A protein surface that mixes greasy side chains with carboxylates sets a binder two competing tasks: covering the nonpolar patches, and giving a partner to any charge it cuts off from water. Such a site, formed mostly by helices, faced a nanobody designed against an HTH cro/C1-type domain-containing protein from Alphaproteobacteria.

Target sequence: MSKDEFRQLRANLGMSRIECAKYLGLSSAEDIILFENGTSDIKPEYTKILAVLDSKIETAVILEVDLFSQSAERNVILVRFLTDDEFALYEPEFFDELGSASVHGAFVRRTKRAIERIGGEVTVAYMDSEFYQTWLSVNDFDDSREIRVTWVRQQIRGLAK

Starting nanobody: QVQLQESGGGLVQAGGSLKLSCTASGLTISDISVGWFRQIARKKREFVASISSSNGRTNYLDSVKGRFIISRDDAKNTLYLQMNSLKPEDTAVYYCAALTFMAEGINSEDLGYWGQGTQVTVSS

Modelled complex:
């Protein structure tokens, strides 16, 4: 893989150089800089790891677009996370698979573009941990994925009004 | 284009076993996390089991842990649920699902990619 192809693959995944180095098990962002400026050779094992991740994201995008095309709903809200800590807190399984909130953001961005291409209207919302935790307390709910879905739907209805 | 087809449901006595299958087409099952959900009549679908695409990690609903075993055969592009020691409360329509990275989606009853479902009925 060329240095330019490597840089483009990293960018498509939404990774900073620091995040990419961490995902590949490398010491620092400097290792990535040396790949992308052509100073160091890019081992095929690194390009394979990133290509596998890109394929997983693309598969997930394809499924979401297919699901949207079968739905009567034309307005979609996609949720993303501002920080790795929030992402890991609320979606630890996604964090384990994707490695960072930025990579999940790439999934969200690619899904948004694909849905818009076929006539959908997409709003991207960030998880607001302080508001959500206050809402849990007011309603005497424990955090769960099911309760987070309920909360997001209430935010969507509030935004639509 | 993408299809999930469940099979293996049926009527079984309490304490019995069934093995559910879900065959995928248009989707490589090893590329994405997959799982089983069930719907008891007039209730929301509930999570039963999942298997992660990244490391094969499994997760189970507490009430089925130790009785149900999720597995997959990547060569056959098929997900399985081995259900042992079945109880009448396990009676439901069982759905195979592909699990994307969609956080807090719109209306969970309308979101998610599901098969058609297979009925499991456990008689006492």

All structures and binding outcomes here were computer predictions, not measurements. Residues are numbered sequentially along each chain, with no antibody scheme. Every swap was made in the binder, on the running best.

The first mutant paired F101→T with L111→Y, both in CDR3, and was predicted to be a far looser binder than the starting design. F101 had rested its ring against target A60, F94, E97, L98 and F107, while L111 had no steady contact. The mutant could not be placed reliably on the target. Threonine was probably too small and polar to replace the ring, although the two swaps were not tested apart.

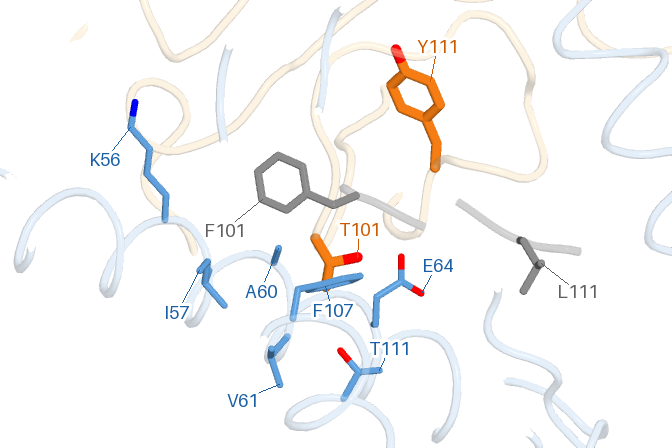
F101→T and L111→Y on the earlier pose near target A60, E64 and F107, with old side chains gray, new ones orange and target residues blue. Dashes in these pictures mark polar contacts in a single prediction; only those that persist from model to model count as bonds in the text.

With S33→G in CDR1 and L111→I in CDR3, predicted engagement with the target faded sharply. S33 had hydrogen-bonded to target E97, and glycine has no hydroxyl to do that job. This seemed a likelier cause than a conservative swap at a position without steady contacts, but no dependable pose emerged to settle it.

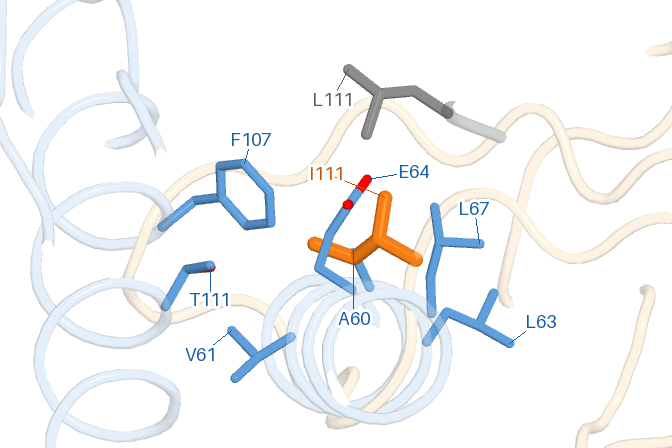
L111→I on the earlier pose, near target L63, E64 and L67.

Swapped into the running best, M102→W severely impaired modelled binding. This CDR3 methionine had lain against target E64 and L78. Its slender, flexible chain can follow an uneven surface, whereas tryptophan's rigid double ring may not have fitted. The mutant's own contacts remained uncertain.

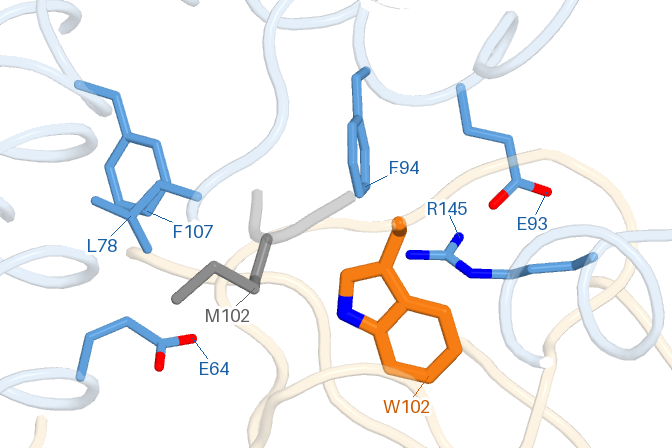
M102→W on the earlier pose, near target E64, L78 and F94.

Introducing T100→S into CDR3 decreased the binder's predicted affinity. T100 had touched target A60, L63 and E64 and hydrogen-bonded to E64. Serine keeps the hydroxyl but lacks the methyl group, so in this version of the loop it may have given up useful packing or stiffness. No clear binding geometry was found for it.

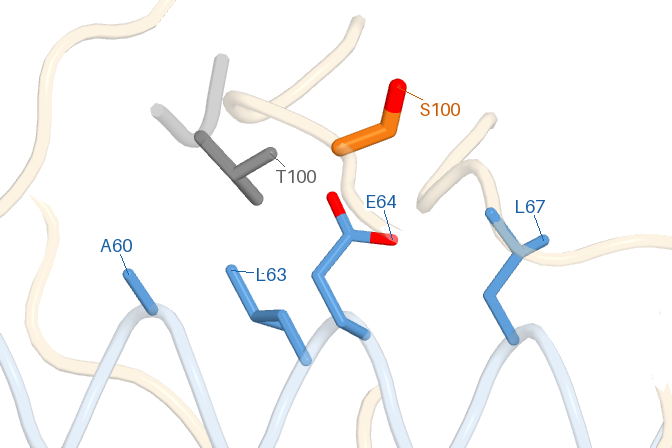
T100→S on the earlier pose, near target A60, L63 and E64.

When I106→E was introduced into the running best, computed binding declined. I106, in CDR3, had made a nonpolar contact with V76 on a target strand. The mutant had no trustworthy pose, but a carboxylate pays a high price for leaving water, and a valine could have offered it little in return.

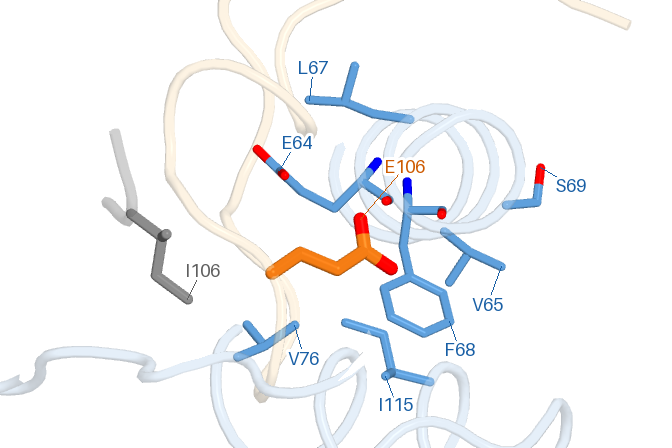
I106→E on the earlier pose, near target L67, F68 and V76.

Next came F101→R with M102→F, and the result was a looser predicted binder than the running best. The swaps put a charge where F101 had met target F94, L98 and F107, and a rigid ring where M102 had met target L78. Either could have disturbed the fit, and the new contacts were unresolved. The starting design remained the running best.

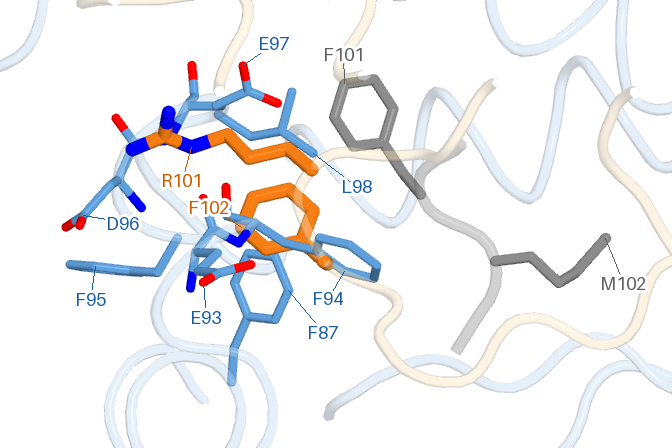
F101→R and M102→F on the earlier pose, near target F94, E97 and L98.

For the mutant carrying L111→N and G112→Y, predicted engagement intensified. Before, L111 had no steady partner and G112 only grazed target L67. Afterward, N111 lay against target F94 and Y112 brushed target E93. Elsewhere, binder V2 gained contact with target D66 and binder D31 with target S55, along with a hydrogen bond to target T59, while binder T100 lost target A60. These scattered changes suggested that the nanobody had settled differently, though neither CDR3 swap could be credited alone. Both were carried forward.

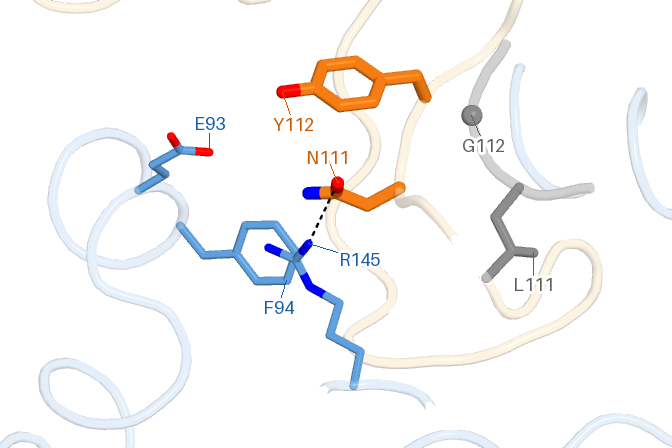
L111→N and G112→Y near target E93, F94 and R145, with the old binder laid onto the new pose.

Placed in CDR2 of the running best, S52→Y impaired predicted binding and was dropped. S52 had hydrogen-bonded to target E97, but the tyrosine only skimmed target E93 and E97. Binder S54 also lost its hydrogen bond to target K56, and binder I32 and T100 lost contact with target A60 and L63, respectively. Tyrosine carries its hydroxyl much farther from the backbone, apparently too far to stand in for serine here.

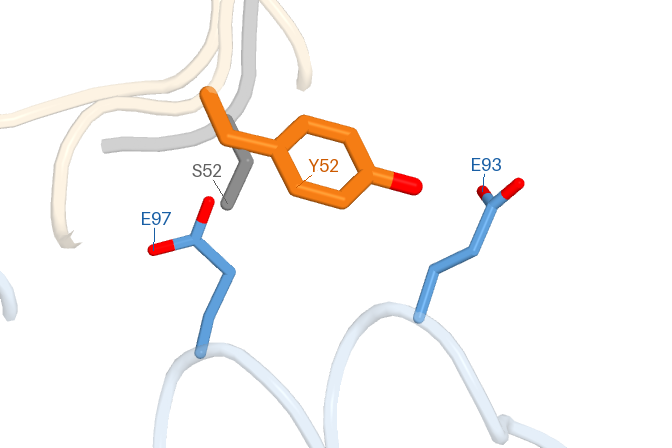
S52→Y beside target E93 and E97.

Introducing F101→P and I106→T greatly decreased expected affinity. F101 had been held among target residues including F94, L98 and F107, with a backbone hydrogen bond to target H104, and I106 by now lay against target L67 and F68. Proline removes the aromatic ring and constrains the backbone, while threonine offers less nonpolar surface than isoleucine. Both could have contributed, and no convincing complex was modelled.

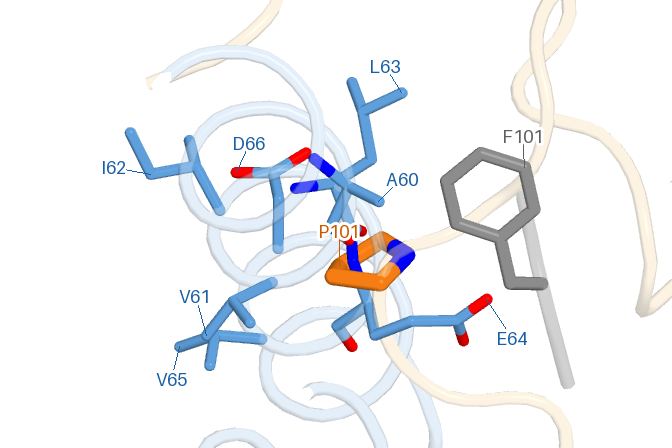
F101→P on the earlier pose, near target A60, L63 and E64.

When S33→D was introduced, predicted binding declined steeply. The serine's hydrogen-bond partner had been target E97, so aspartate replaced a donor with a negative charge facing another negative charge. Repulsion was the natural inference, although the mutant's position on the target could not be established.

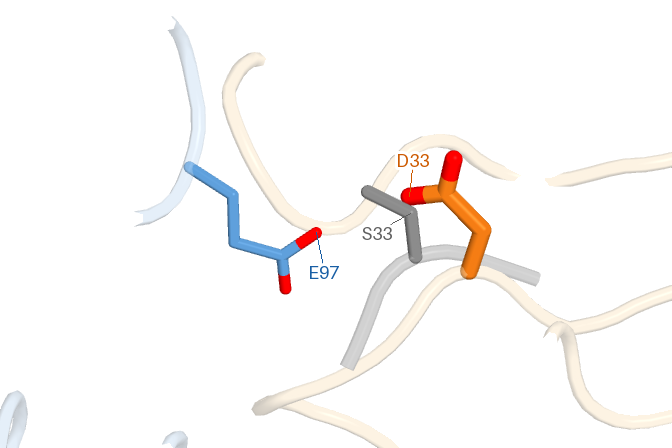
S33→D beside target E97.

It was S33→R that was evaluated next, and the result was a tighter predicted binder than the running best. Where serine had offered a hydrogen bond, arginine formed salt bridges with target D96 and E97 and also lay against E97. Binder S53 gained a backbone hydrogen bond to that same glutamate, and target K56 exchanged a contact with binder F101 for one with binder D31. Together with the glycine and aspartate mutants, this suggested that the acidic patch favored a hydrogen-bond donor, especially a positively charged one. R33 was kept.

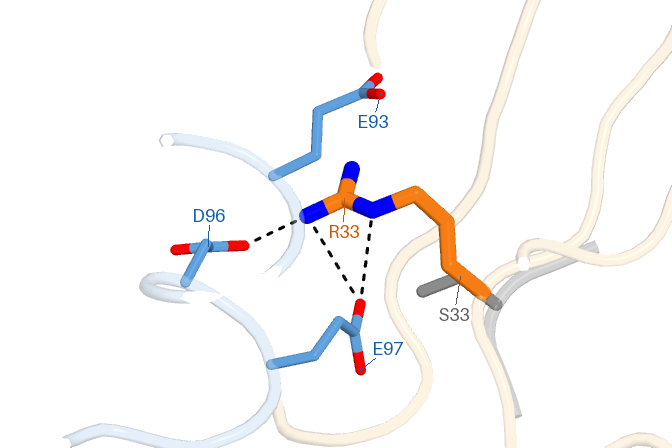
S33→R beside target E93, D96 and E97.

With T100→M and Y113→T in CDR3, modelled engagement fell away sharply. T100 had hydrogen-bonded to target E64, which methionine's side chain is poorly equipped to do. Y113 had covered target L63, D66 and L67 and hydrogen-bonded to D66 and Q70, a span probably beyond threonine's reach. The mutant yielded no reliable pose, and the loss could not be divided between the swaps.

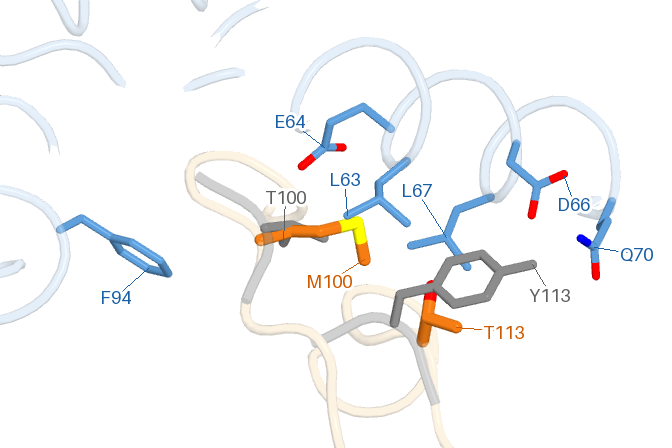
T100→M and Y113→T near target L63, E64, D66, L67 and Q70.

Swapped into CDR3 together, L99→F and A103→I left predicted binding about the same. L99 had touched target F94, whereas F99 found no steady partner. I103 kept the alanine's contacts with target V79, F81 and E91 and added F94. A loss at one position may have offset a gain at the other, and neither swap was retained.

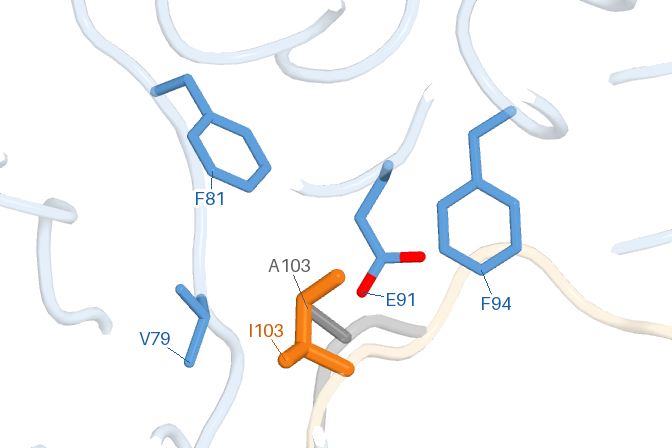
A103→I among target V79, F81, E91 and F94.

Introducing D31→N in CDR1 and T100→S in CDR3 greatly increased predicted affinity, and both joined the running best. N31 still lay against target S55, K56 and T59, keeping the hydrogen bond to T59 but losing the one to S55. S100 gave up threonine's contacts with target E64 and made a backbone hydrogen bond to target R145. Binder F101 left target A60, E97 and L98 for L78 and E91, and binder L27 gained target T59.

CDR3 therefore appeared to have reseated itself. Since T100→S alone had lowered predicted binding in the starting design, the gain may have come from N31, from the pairing, or from serine behaving differently after the intervening swaps.

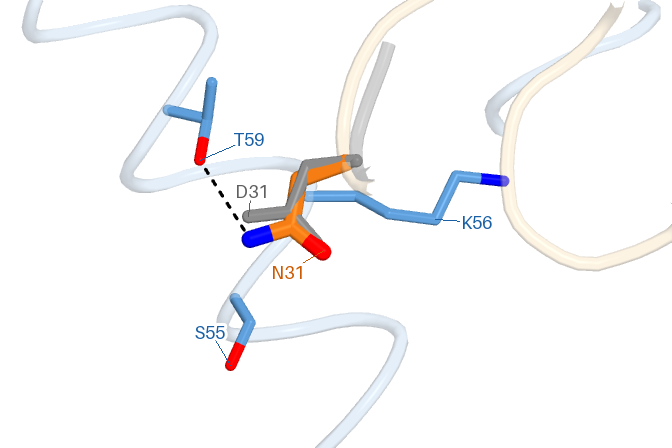
D31→N beside target S55, K56 and T59.

When A98→Y and L99→R were introduced into CDR3, computed binding declined steeply. A98 had only grazed target L63, and Y98 pressed against it and hydrogen-bonded to target E64. However, R99 lost the leucine's contacts with target E93 and F94 and brought its positive charge close to target R145. Binder N31, I32 and S54 gained contacts, while binder V2 lost target D66 and binder L27 lost target T59. Repulsion and lost packing plausibly outweighed the additions.

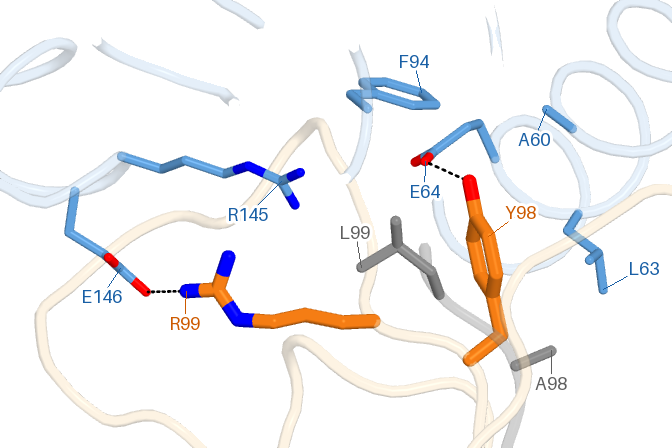
A98→Y and L99→R near target L63, E64, F94 and R145, with the old binder laid onto the new pose.

The mutant combining S100→D with F101→Y was a far looser predicted binder than the running best. S100 and F101 had both made backbone hydrogen bonds to target R145, and F101 had another to target E64 while nestling among target L78, E91, F94, H104 and F107. An added charge or a buried hydroxyl could have upset this arrangement, but without a credible pose the cause stayed open.

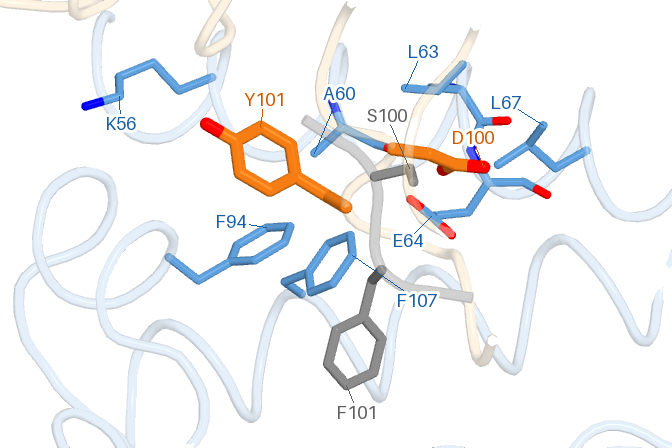
S100→D and F101→Y on the earlier pose, near target E64, F94 and F107.

The best design overall carried D31→N, S33→R, T100→S, L111→N and G112→Y, and was predicted to bind far better than the start. Its interface was modelled with confidence, with binder N111 now hydrogen-bonded to target R145 and binder Y112 to target E93.

Final nanobody: QVQLQESGGGLVQAGGSLKLSCTASGLTISNIRVGWFRQIARKKREFVASISSSNGRTNYLDSVKGRFIISRDDAKNTLYLQMNSLKPEDTAVYYCAALSFMAEGINSEDNYYWGQGTQVTVSS

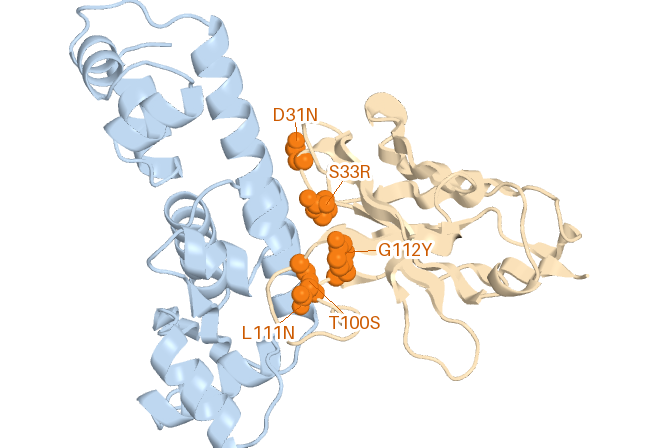
The whole final complex, with the target pale blue, the binder pale orange and the side chains that differ from the start as orange spheres.

Against this target, the predictions favored a nonpolar CDR3 core surrounded by well-matched polar groups. In the core, binder F101 sat against target L78, F94 and F107, and the flexible M102 against target E64, F68 and V76, while binder Y113 covered target L63 and L67. Every mutant that replaced one of these binder residues, or the nonpolar I106, fared worse, although only positions 102 and 106 were tested alone.

Around that core, the predictions favored arginine at binder position 33, facing target D96 and E97, and a small serine over tyrosine at 52. They also favored binder N31 with S100 and N111 with Y112, each supported only as a pair. They disfavored a negative charge at binder position 33 or 106, a bulky ring at 102 and, less certainly, a positive charge at 99 beside target R145.